The target was a LytR/AlgR family response regulator transcription factor from an uncultured Acetatifactor species, or possibly one domain of it. Its sequence was: MDYRIAVCDDEQIFIDRIRQILLDCEIRGFMDSRQLLQAVEAGERYDVIFLDIAMPGLDGIGLAREIRETDEDVVIVFVTSRTL

The binder was an antibody Fv, which started as: VH: EVKLQQSGAELARPGTSVKLSCKASGYVSDFRLVQWIKQRPGQGLEWIGAVLPADNKTRFSQKFKGKATLTADKSSSTAYMQLSSLSSEDSAVYFCARWVYDNDDYDPTLKSYWGQGTSVTVSA VL: DIVMTQSQKFMSTSIGDRVSITCKASQNIGNSLAWYQQKPGQSPKLLIYSASIRHTGVPDRFIGSESGTDFTLTISNMQSEDLADYFCQQYKHRERAFGAGTKLELK

The site centred on the target's helical residues Q38 to A42 and the following loop, G43 to D47, flanked by strand residues R4 and F30 and an acidic stretch from E66 to D73. Binder residues are marked VH or VL, unmarked residues belong to the target, and numbering is sequential along each chain. All structures and binding effects described here were computed, and none was measured.

Round 1 introduced VH R32L, replacing an arginine that formed a salt bridge with E44 but lay near the like charges of R4 and R28. The mutation was predicted to diminish binding and was discarded. The leucine could not be placed reliably, although leaving E44 without this polar partner was a plausible cost.

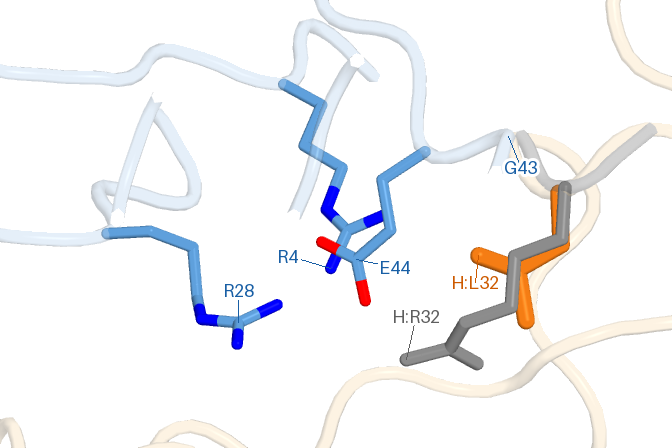
VH R32L is shown near R4, R28 and E44, with the old side chain gray, the new one orange and target residues blue. Here and below, any dashes link polar atoms that lie close in one sampled model; only those that persist from model to model count as bonds in the text.

Round 2 combined VH F31Y with VH R32N. The phenylalanine had rested against R4, R45 and D47, pairing backbones with R45, while the arginine bridged to E44. The pair was expected to help and became the running best. The tyrosine kept those contacts and added a hydrogen bond to D47, the asparagine stayed against E44, and VH D104 gained a salt bridge to R28. The new hydroxyl and reduced charge repulsion may both have contributed.

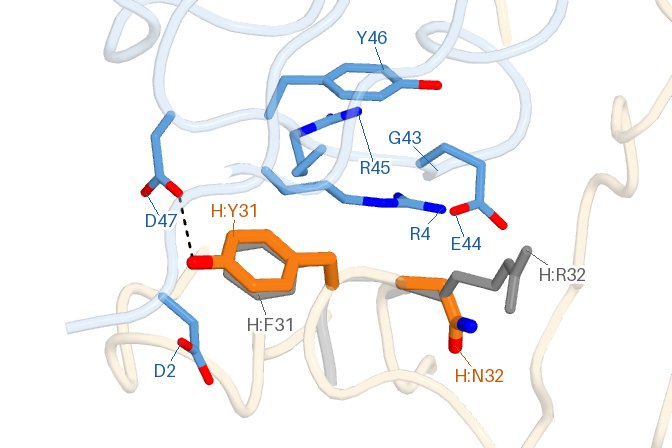
VH F31Y and VH R32N are shown with R4, E44, R45 and D47.

Round 3 tested VL Y49H at a framework position that grazed Q38. Predicted binding was essentially unchanged, and the tyrosine stayed. The histidine made no stable contact, suggesting a peripheral position.

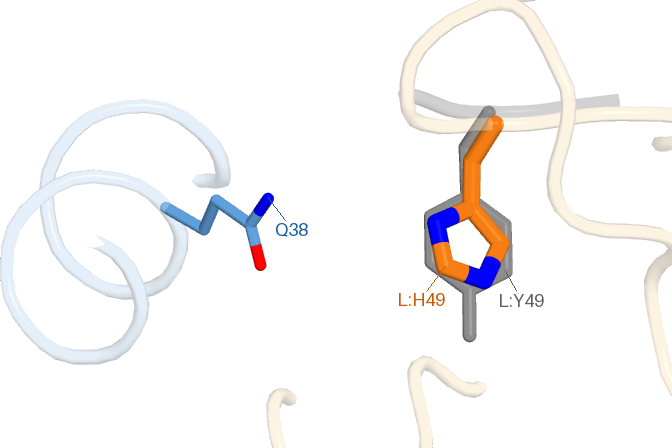
VL Y49H is shown beside Q38.

In round 4, VH L33Y replaced a leucine that lay against G43 and R45 and shared a backbone hydrogen bond with G43. It was expected neither to help nor to hurt, and was not adopted. The tyrosine lost the bond but touched both residues, so the position seemed to tolerate a ring.

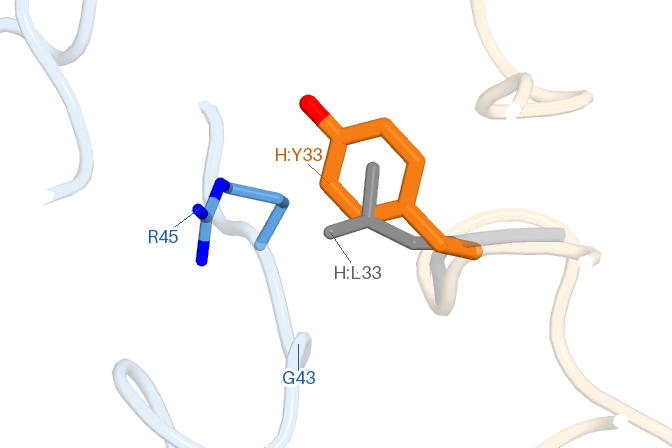
VH L33Y appears with G43 and R45.

Round 5 paired VH Y101L with VL R96I. The tyrosine had contacted Q38, A39 and E44, bonding to E44 through its backbone, and the arginine had hydrogen-bonded to the E41 backbone. Together the mutations were expected to hurt, and both were dropped. The leucine lost Q38 and the E44 bond, the isoleucine made no lasting contact, and the bridge from VH D104 to R28 disappeared. Either mutation could have been responsible.

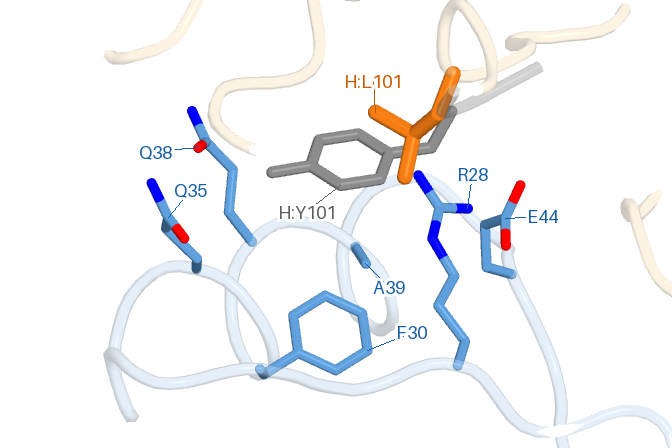
VH Y101L is shown with Q38, A39 and E44.

Round 6 made VH Y101L alone, at the same contact with Q38, A39 and E44. This too was predicted to diminish binding and was rejected. The E44 bond survived, but the Q38 contact was lost, as were those of VH N103 with F30 and VH D104 with R28. The tyrosine probably both reached the helix and steadied CDR-H3.

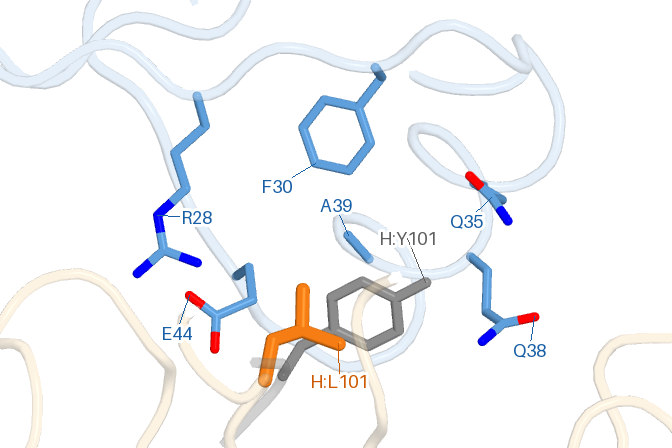
VH Y101L appears among R28, F30, Q38, A39 and E44.

Round 7 introduced VL Y91W where the tyrosine leaned on E41. Predicted to boost binding, it joined the running best. The tryptophan covered A42 as well as E41, suggesting that the larger ring fitted the helix more fully. Hydrogen bonds formed from VH N32 to E44 and from VH Q35 to the A42 backbone, while VL K92 traded its E41 salt bridge for contact with E69.

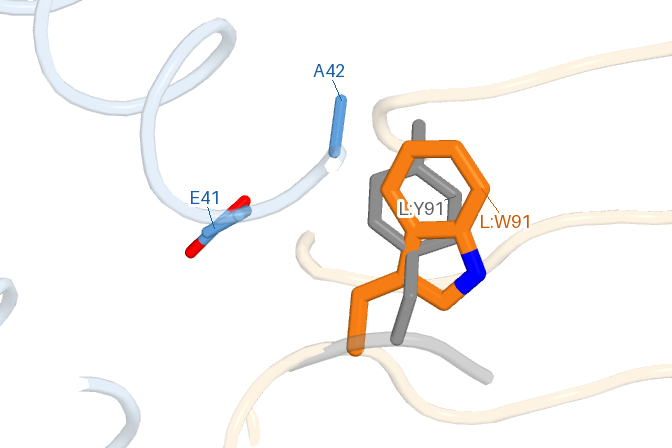
VL Y91W is shown with E41 and A42.

In round 8, VL I53L altered a residue that only brushed Q38. It was expected to hurt and was set aside. The leucine brushed Q38 likewise, so local contacts offered no explanation, although VH N103 lost a hydrogen bond to the G29 backbone.

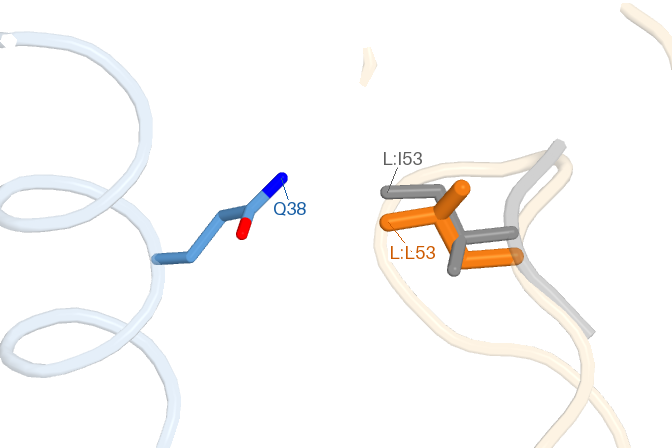
VL I53L appears beside Q38.

Round 9 tested VH N103L, replacing the asparagine that bonded to the G29 backbone and lay against F30. Binding was predicted to diminish, so the asparagine remained. The leucine still met F30, but VH N32 and VH Y101 no longer packed against E44. The G29 bond was also gone, probably because it required a polar side chain.

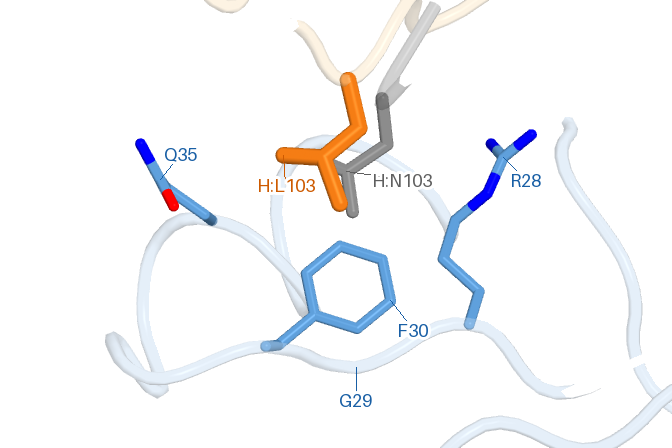
VH N103L is shown with G29 and F30.

Round 10 combined VH L33N, where leucine touched G43 and R45, with VH Y101H, where tyrosine touched Q38, A39 and E44. The pair was expected to hurt greatly and was discarded. The asparagine added a hydrogen bond to the G43 backbone but left R45, whereas the histidine kept the tyrosine's contacts. Reduced nonpolar surface at either position may have outweighed new salt bridges from VH K57 to D73 and VH D105 to R19.

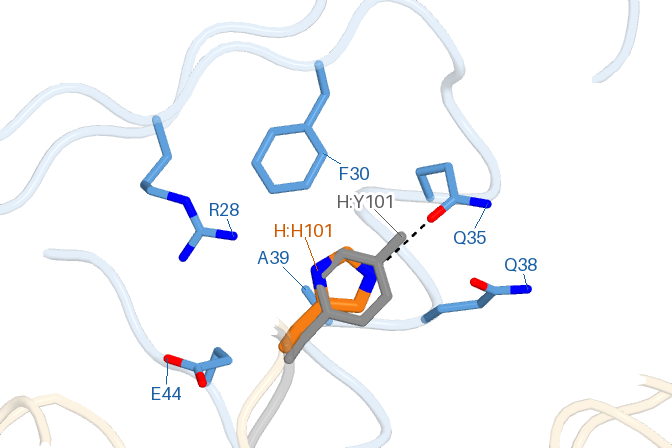
VH Y101H appears with Q38, A39 and E44.

In round 11, VL R94A shortened an arginine that bridged to E72, rested on T70 and paired backbones with E69. It was predicted to diminish binding sharply and was not kept. The alanine merely skimmed E69 and T70, suggesting that this acidic stretch favored a long, positive side chain.

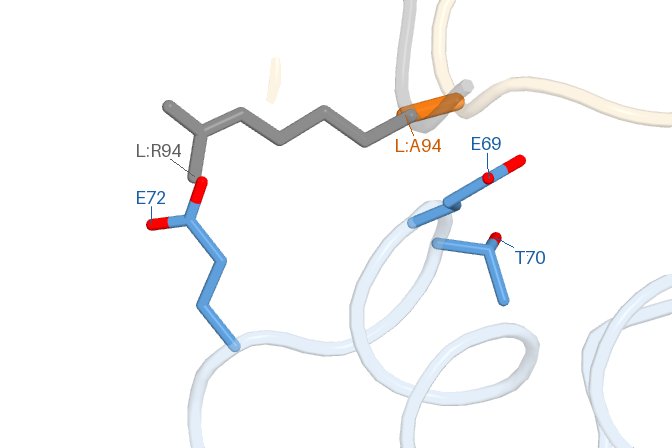
VL R94A is shown with E69, T70 and E72.

Round 12 made VH L33P and VH Y101V, replacing the leucine against G43 and R45 and the tyrosine against Q38, A39 and E44. The combination, expected to hurt severely, was rejected. Neither new residue could be positioned with confidence. Proline lacks a backbone hydrogen-bond donor and valine lacks tyrosine's reach, but these explanations remained conjecture.

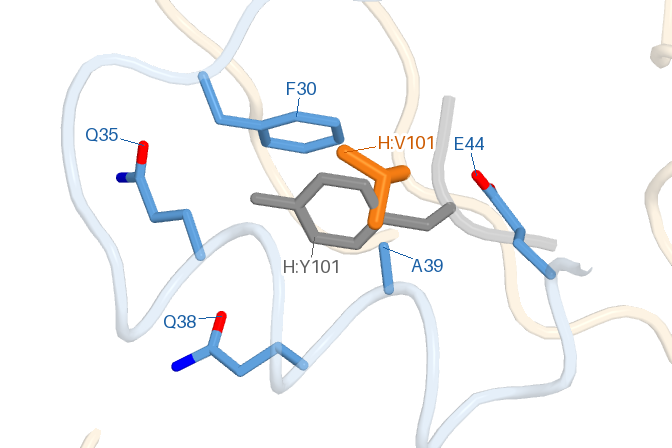
VH Y101V appears near Q38, A39 and E44.

Round 13 introduced VH K57H at a lysine in marginal contact with D73. Binding was predicted to diminish greatly, and the lysine was retained. The histidine's placement was uncertain. Attraction to the acidic stretch may have mattered, but so light a contact did not explain the size of the effect.

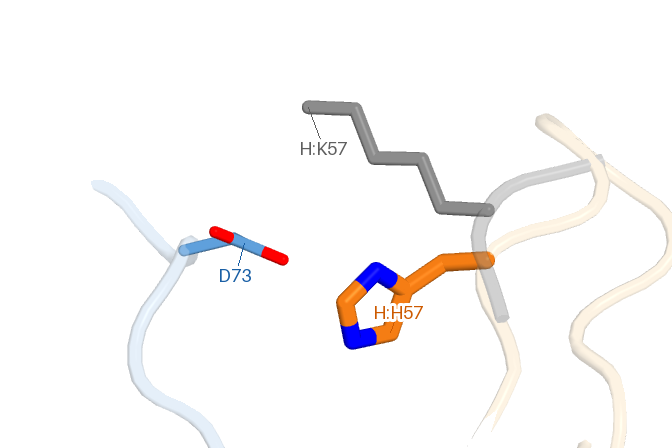
VH K57H is shown beside D73.

Round 14 joined VH V100Y, where valine grazed E44, to VL S50L, where serine hydrogen-bonded to Q38. These were expected to hurt, and neither was kept. The new tyrosine settled against E44, while VH N32 and VH Y101 lost contacts with it, and the leucine touched Q38 without bonding. Crowding at E44 or the missing hydroxyl could have accounted for the result.

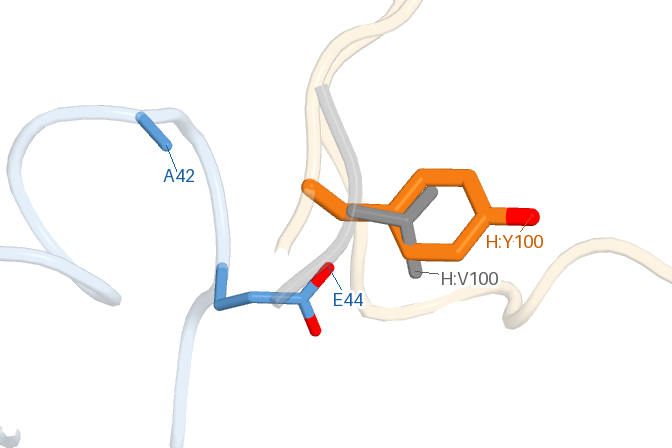
VH V100Y appears with A42 and E44.

In round 15, VH Y31H replaced the tyrosine that lay against R4, R45 and D47 and hydrogen-bonded to each. It was predicted to diminish binding substantially and was dropped. The histidine preserved all of this except the backbone bond to R4, though contacts elsewhere with E44, A42 and E69 were lost. The smaller ring perhaps filled the site less well, but the contacts only partly explained so large a change.

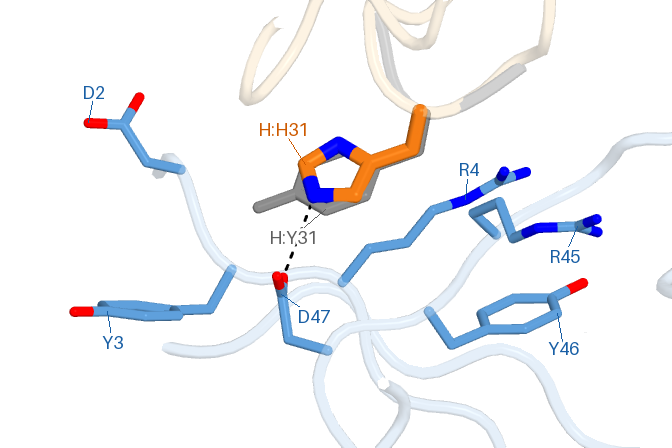
VH Y31H is shown with R4, R45 and D47.

Round 16 tested VH W99I at a tryptophan resting on A42. The mutation was predicted to boost binding and entered the running best. The isoleucine still touched A42, whose backbone now bonded to VL R96 instead of VH Q35, while VH Y101 lost its packing against E44. A smaller hydrophobic residue may have fitted better where VL W91 also covered A42.

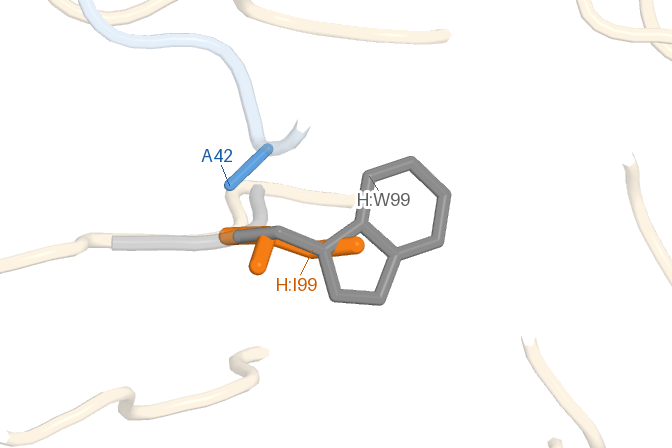
VH W99I appears beside A42.

Round 17 introduced VL R96Q at the arginine bonded to the E41 and A42 backbones. Little change in binding was expected, and the running best stood. The glutamine only brushed E41, implying that those bonds brought little net benefit.

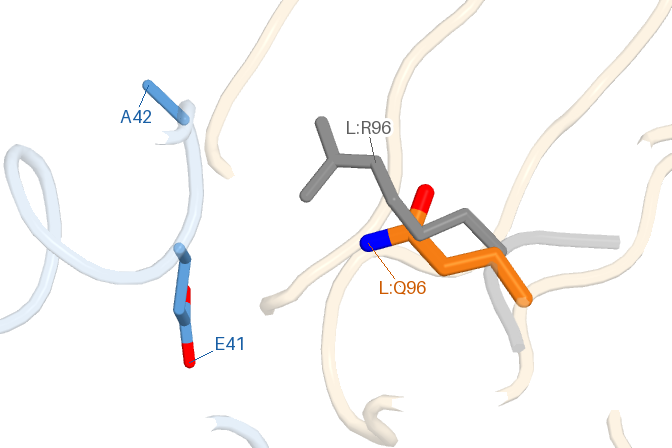
VL R96Q is shown with E41 and A42.

The best design overall carried VH F31Y, VH R32N, VH W99I and VL Y91W. It had a confidently modelled interface and was predicted to bind far better than the start. Its sequence was: VH: EVKLQQSGAELARPGTSVKLSCKASGYVSDYNLVQWIKQRPGQGLEWIGAVLPADNKTRFSQKFKGKATLTADKSSSTAYMQLSSLSSEDSAVYFCARIVYDNDDYDPTLKSYWGQGTSVTVSA VL: DIVMTQSQKFMSTSIGDRVSITCKASQNIGNSLAWYQQKPGQSPKLLIYSASIRHTGVPDRFIGSESGTDFTLTISNMQSEDLADYFCQQWKHRERAFGAGTKLELK

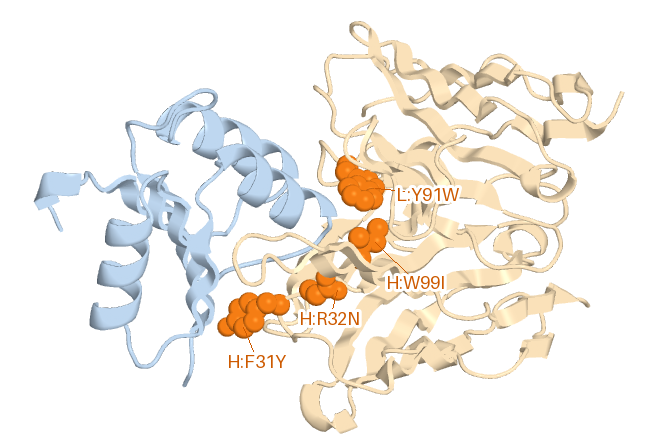
The final complex is shown with the target pale blue, the binder pale orange and side chains that differ from the start as orange spheres.

The predictions favored a binder that followed the target's central loop, with tyrosine at VH 31 reaching D47, a neutral polar residue at VH 32 beside E44, and leucine or tyrosine at VH 33. The first two preferences emerged together. On the helix, they favored tryptophan at VL 91, the smaller isoleucine at VH 99 and tyrosine at VH 101. At the flanks, they favored asparagine at VH 103 for the G29 backbone and positive side chains at VL 94 and, less explicably, VH 57. VH Y106, never mutated, also covered Q12, I15 and G29 to M31 in the final model. The changes to avoid were shrinking the tyrosines at VH 31 and VH 101, putting leucine in place of polar contacts, and removing positive charge facing E72 and D73.